Client: My target is large ribosomal subunit protein bL17 from Candidatus Saccharibacteria: MHRHGYKGRKFGRERDQRRALMKGLATSLVEHGKIETTLPKAKELVRYIEKLITKAKKGDLHNRRLVISGLSTQAAAYKLVDEIAPQLGGRTSGHVRVTRTRLRVGDAAQMATIEFVDELKPAGKETK

My starting minibinder is: QEEEERERDRREELEMLRRRIPILRRYAESGSPKFEKYAEFVRKRIEFPEVLRLFERLYRRLKRVYERAQQ

Folding the sequences together gives this model.
């Protein structure tokens, strides 16, 4: 049964659920460097992660706290701020790319990968 | 209250340094071209003078390691 007034609560819950989804996807991207999701989610994730990357590149206590709040784990936040962001210093934007991949069986949803554009290596494992 | 916040911020800055020094050490040991760039990234983000003095002491030791790795 549909009740009057549920639209307001439904919209608020949907925003919270969408933010939680982006937070989880961003955490996976930071942890693995590359993830696959639907194209609409990948596009939204680009906007989300670019904001976090901007904060991580600033790297002071205030922005570090913001990055921690924007990811599901402290470990992912530390990796972004301390390890990943310093390797991205040659860019002003466009730190991740989205590539269409396949159509998902069942619903034919357009899938995509999202990944960091730059090659990210652990310290001490670089060639040259 | 304000003093407690400042003390917490100092401890957080020390914790940040503790996480970053091992990364800088690995760059030094490998002779990575990223060594000086990462050191500068860390230096620019230290606001407390005592934390900066600690960083500079550690940096000088790691700079010698880096120079040996270049040879």
């Amino acid at each position: 049964m549909h009740r009057h007034g549920y639209k307001g609560r439904k919209f608020g819950r949907e925003r919270d659920q969408r933010r939680a989804l982006m937070k989880g996807l961003a955490t996976s991207l930071v942890e693995h460097g590359k993830i696959e999701t639907t194209l609409p989610k990948a596009k939204e994730l680009v906007r989300y992660i670019e904001k976090l990357i901007t904060k991580a590149k600033k790297g002071d206590l205030h922005n570090r706290r913001l990055v921690i709040s924007g990811l599901s784990t402290q470990a992912a936040a530390y990796k972004l701020v301390d390890e990943i962001a310093p390797q991205l210093g040659g860019r002003t934007s466009g730190h991740v790319r989205v590539t269409r991949t396949r159509l998902r069986v069942g619903d034919a949803a357009q899938m995509a990968t999202i990944e960091f554009v730059d090659e990210l290596k652990p310290a001490g494992k670089e060639t040259k | 209250q304000e003093e407690e916040e400042r003390e917490r911020d100092r401890r957080e800055e020390l914790e940040m340094l503790r996480r970053r020094i091992p990364i800088l050490r690995r760059y030094a040991e490998s002779g990575s071209p990223k060594f000086e760039k990462y050191a500068e990234f860390v230096r620019k983000r230290i606001e407390f003078p005592e934390v900066l003095r600690l960083f500079e002491r550690l940096y000088r030791r790691l700079k010698r390691v880096y120079e040996r790795a270049q040879q």

How does it sit?

Consultant: All structures and binding effects here come from computed models of the complex, not from measurements. On binder helix 1, D9 and E12 form salt bridges with target R65 and join M16 against target L61. Binder R20 pairs with target D82, while R26, Y27 and S30 meet the target loop at A123 and G124. On helix 2, K34 pairs with target E126, Y38 and F41 cover target P86, and R45 hydrogen-bonds to the target backbone at K57 and K58.

Client: What does Y38V/F41V do in helix 2?

Consultant: It is predicted to weaken binding greatly, leaving no reliable placement for the binder. Valines probably cannot cover target P86 as the rings do, nor replace the tyrosine's hydrogen bond to the target D82 backbone.

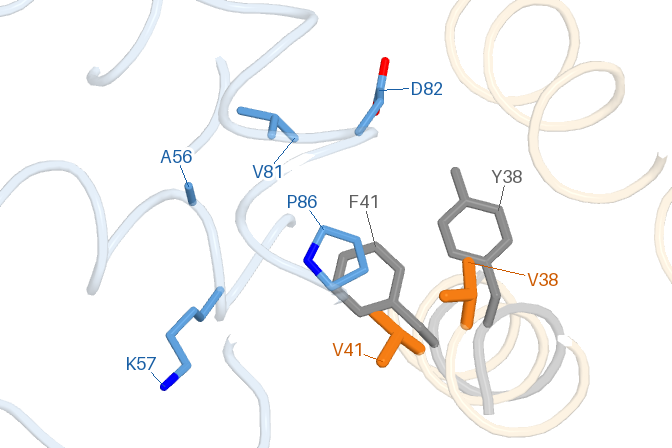
Y38V/F41V near target D82 and P86, with old side chains gray, new ones orange and target residues blue. In every panel, a dashed line is a polar contact in that particular model; some don't hold up in repeat predictions, and the text doesn't count them.

Client: And K37Q/Y38H/F41Q?

Consultant: Computed binding falls far below the start, again with no dependable pose. Binder K37 only grazes the target, so polar replacements for the two rings on target P86 are the likelier cause.

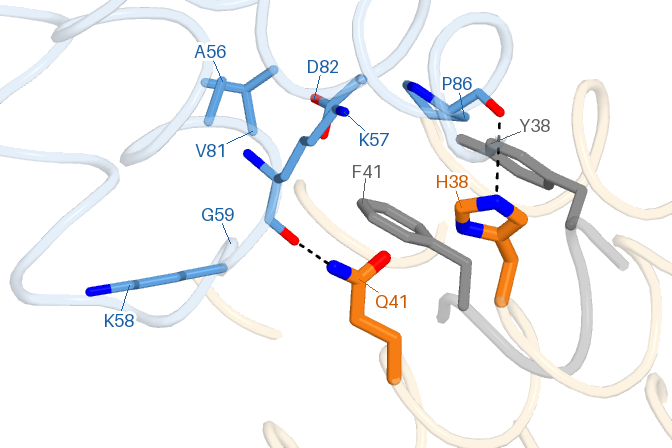
Y38H/F41Q near target G59, D82 and P86.

Client: What about Q1G/R19H/K34R?

Consultant: This is predicted to be beneficial and becomes the running best. Binder H19 stays on target Y78 without holding a positive charge near target R64. R34 keeps the salt bridge to target E126, and position 1 makes no lasting contact. No single mutation can take the credit.

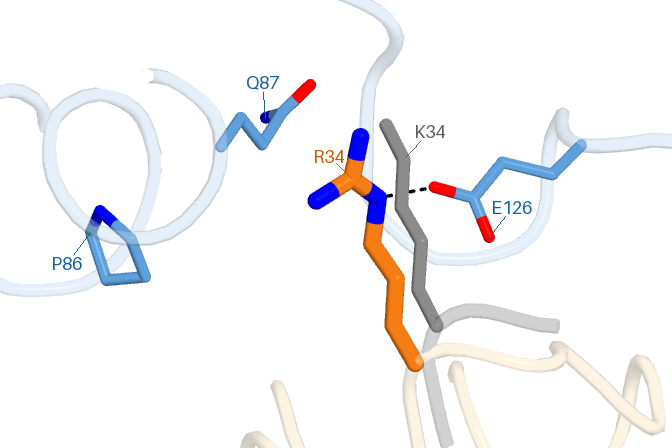
K34R beside target Q87 and E126.

Client: From there, H19M/R45H?

Consultant: The variant is much less likely to bind, by the model. The contacts don't explain why: M19 still meets target Y78, and H45 retains the hydrogen bond to the target K58 backbone.

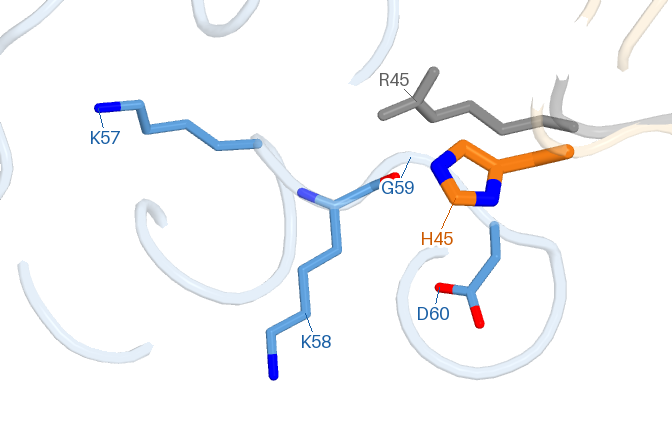
R45H beside target K58, G59 and D60.

Client: How does F41W/L54E fare?

Consultant: Computed binding goes up, and both mutations carry forward. Tryptophan lies against target G59 and P86 as phenylalanine does, perhaps covering them more fully. Binder position 54, in helix 3, stays out of the interface.

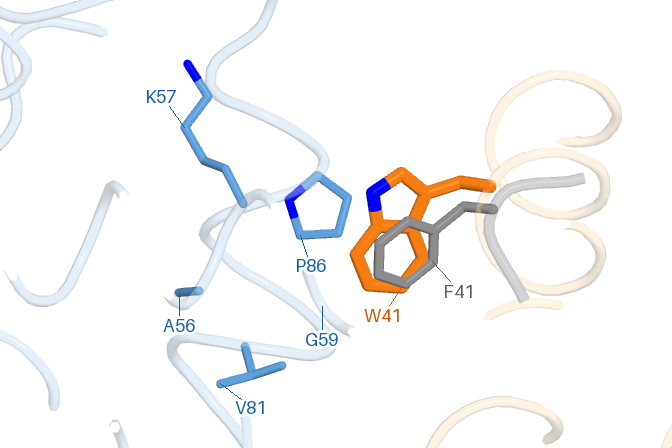
F41W near target G59 and P86.

Client: What happens with D9A/R26Y in helix 1?

Consultant: It is predicted to be strongly deleterious, and the binder's placement becomes uncertain. Alanine cannot form the salt bridge with target R65, but the side chain on target A123 changes too, so either could be responsible.

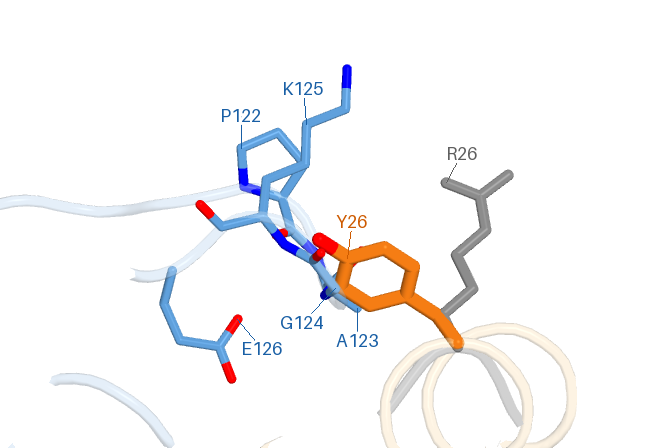
R26Y, overlaid on the earlier design's pose, near target A123 and K125.

Client: And R8P/R34K?

Consultant: Computed binding stays about level with the running best. In helix 1, proline removes a positive charge near target R65, while K34 hydrogen-bonds to target Q87 and pairs with target E126. These attractive-looking changes bring no net gain and are not kept.

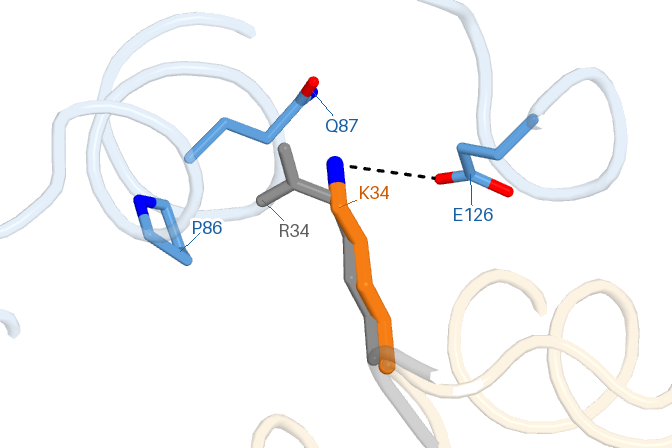
R34K beside target Q87 and E126.

Client: What of Y27W/R34K/R45E?

Consultant: Computed binding drops sharply. W27 keeps target A123 and adds Q87, and K34 is tolerated in the previous variant, so suspicion falls on E45. It loses arginine's hydrogen bonds to the target K57 and K58 backbone and sets a negative charge against target D60.

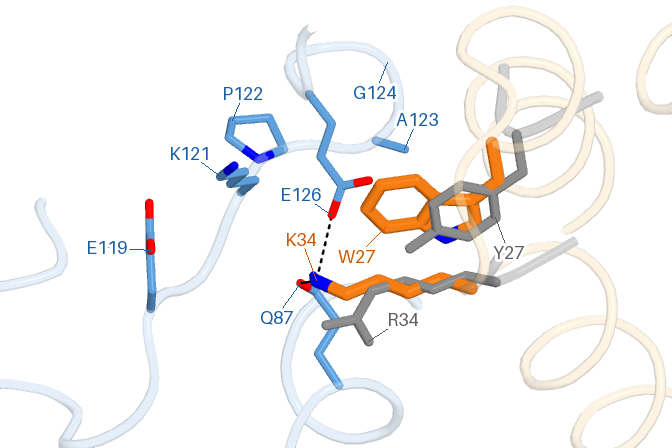
Y27W/R34K near target Q87, A123 and E126.

Client: How about E5R/H19R in helix 1?

Consultant: It is predicted to be neutral, so the running best stands. Position 5 has no stable contact, and R19 returns to target Y78, near target R64. That like charge apparently costs little.

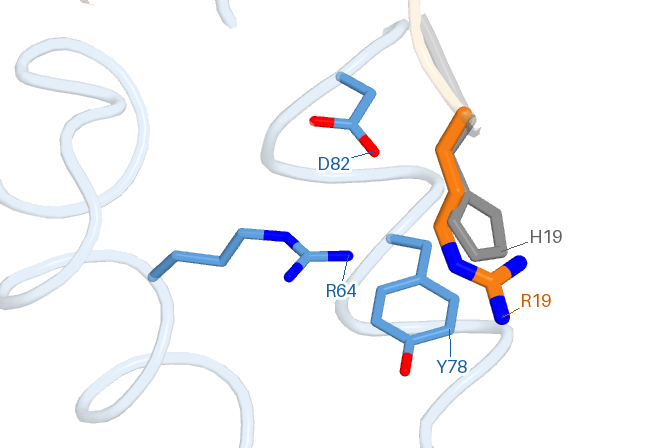
H19R near target R64, Y78 and D82.

Client: Further along that helix, R26Y/Y27R?

Consultant: The swap is predicted to weaken binding severely. Both positions leave target A123: Y26 shifts to target K125, and R27 only brushes target Q87. Binder S30 also loses target G124, suggesting a looser hold on this loop.

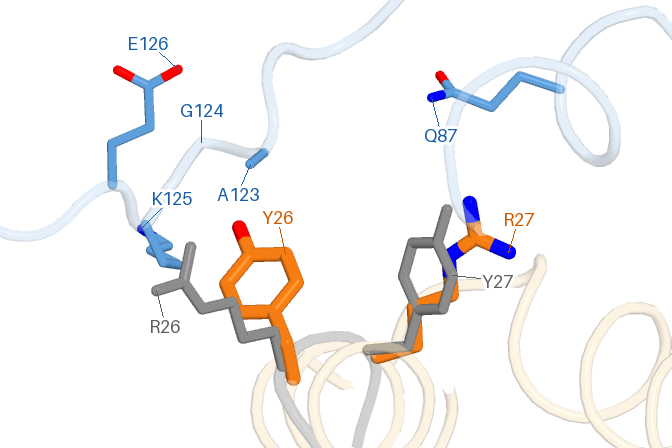
R26Y/Y27R near target Q87, A123 and K125.

Client: What does G31L/W41F do?

Consultant: Computed binding goes down. L31, in the binder's loop, finds no steady partner, and F41 keeps target P86 but loses G59. That fits a preference for the larger ring, though losing a flexible loop glycine may also matter.

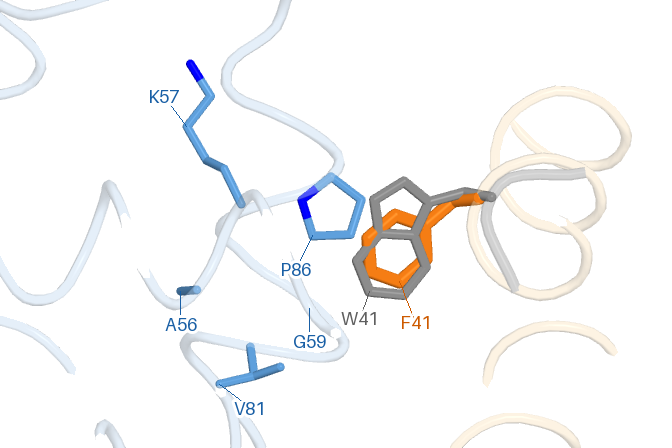
W41F near target G59 and P86.

Client: And R20Y/Y27H/R34H?

Consultant: By the model, binding is far less likely. Y20 still touches target D82 but gives up the salt bridge and a hydrogen bond to the target G59 backbone. H27 stays on target A123, while H34 scarcely reaches target E126. The losses may add up.

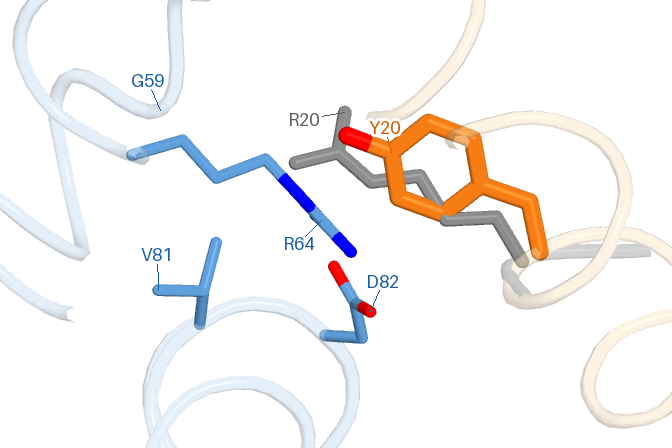
R20Y near target G59, R64 and D82.

Client: What about W41S/R45G in helix 2?

Consultant: The pair is predicted to be highly deleterious. Serine no longer covers target G59 and P86, and glycine has no side chain to bond with the target K57 and K58 backbone. Both are probably too small.

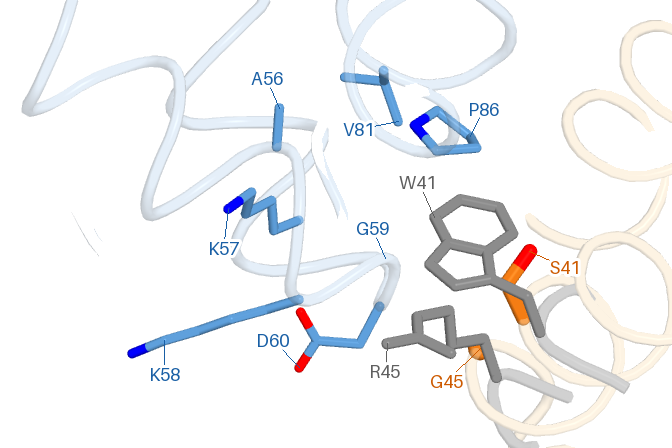
W41S/R45G near target K57, K58, G59 and P86.

Client: In helix 1, M16T/I23Y?

Consultant: Computed binding goes down steeply, for no reason evident in the contacts. T16 stays on target R64 and even adds a hydrogen bond, while Y23 meets target D82 and E83 as isoleucine does.

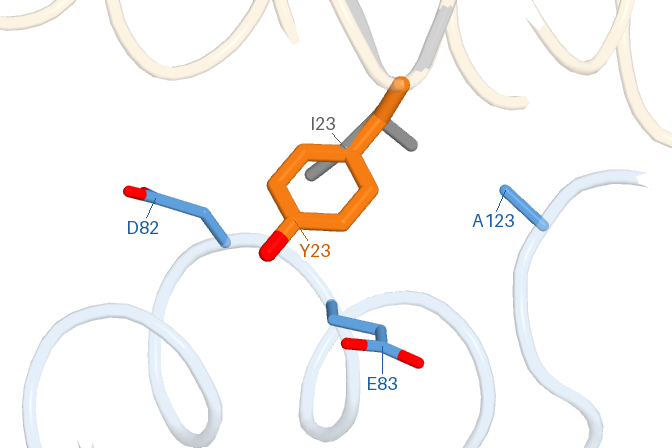
I23Y beside target D82 and E83.

Client: How does S30A/E54L/L58E compare?

Consultant: Predicted binding is essentially unchanged, and the running best stays. Alanine rests on target G124 as serine does, so the hydroxyl seems dispensable. Neither helix 3 position engages the target.

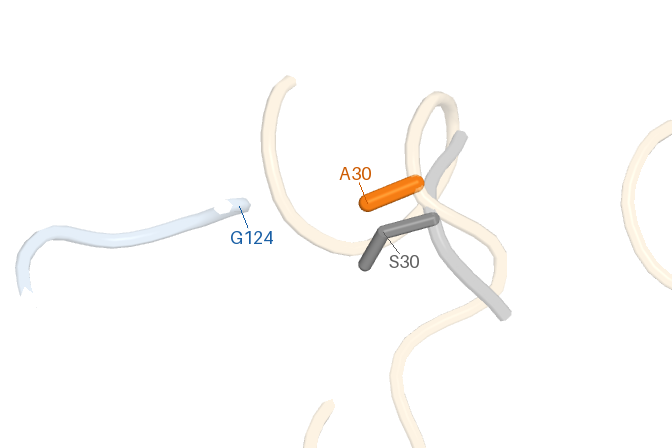
S30A beside target G124.

Client: And P22G/R34N?

Consultant: This variant is predicted to strengthen binding and becomes the running best. N34 hydrogen-bonds to target E126, replacing arginine's packing against target Q87 and E126. Position 22 has no regular contact, but removing proline may let helix 1 settle differently, since binder H19 gains a hydrogen bond to target D82. Either mutation could account for the gain.

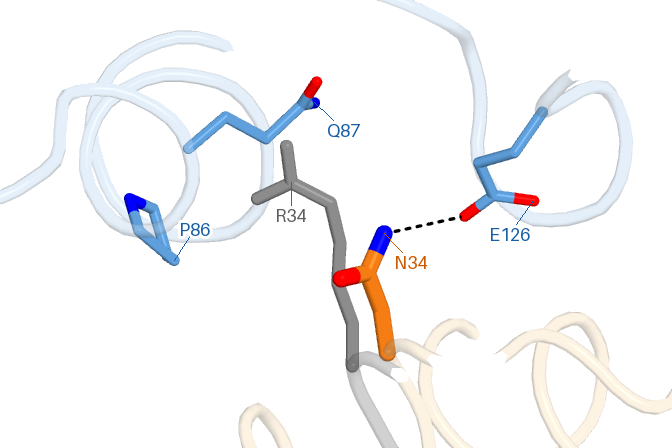
R34N beside target Q87 and E126.

Client: On that design, D9F/Y27N?

Consultant: It is less likely to bind, by the model. F9 leans on target R65 but loses the salt bridge and the contact with target L61. N27 hardly reaches the target loop, where tyrosine lies against A123 and E126. Both losses plausibly contribute.

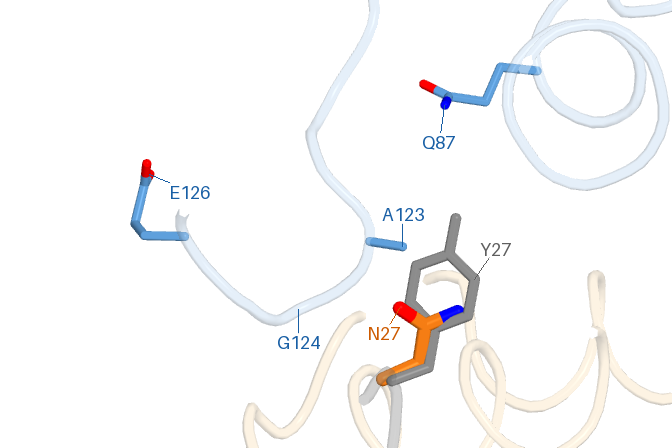
Y27N near target A123, G124 and E126.

Client: Which design is best overall?

Consultant: The one carrying Q1G/R19H/P22G/K34N/F41W/L54E. It is predicted to bind far better than the start, with a confidently modelled interface. Its sequence is: GEEEERERDRREELEMLRHRIGILRRYAESGSPNFEKYAEWVRKRIEFPEVLREFERLYRRLKRVYERAQQ

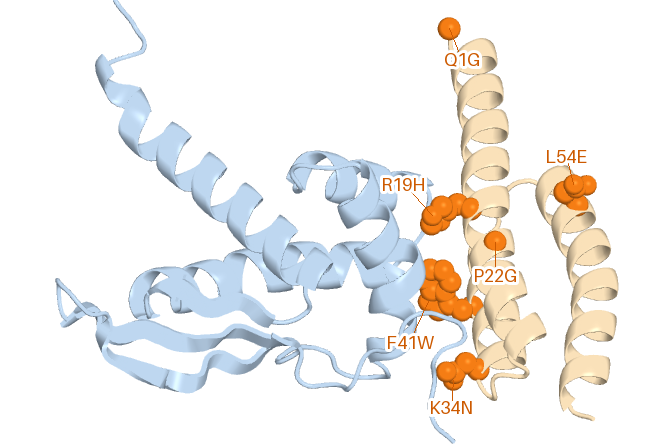
The final complex, with the target pale blue, the binder pale orange and side chains that differ from the start as orange spheres.

Client: So what does this target want from a binder?

Consultant: On helix 1, the predictions favor acidic D9 and E12 facing target R65, hydrophobic M16 on target L61, and H19, R20 and I23 around target D82, with arginine supplying the salt bridge. Aromatic Y27 suits the target loop at A123. On helix 2, they favor large rings, Y38 and W41, over target P86, a hydrogen-bond donor such as N34 for target E126, and R45 reaching the target backbone at K57 and K58.

They disfavor small or polar replacements at binder positions 38 and 41, histidine, glutamate or glycine at 45, and variants that give up D9, R20 or Y27. Binder positions 8, 30, 54 and 58 look more tolerant. Because every variant combines mutations, each single-position preference remains an inference.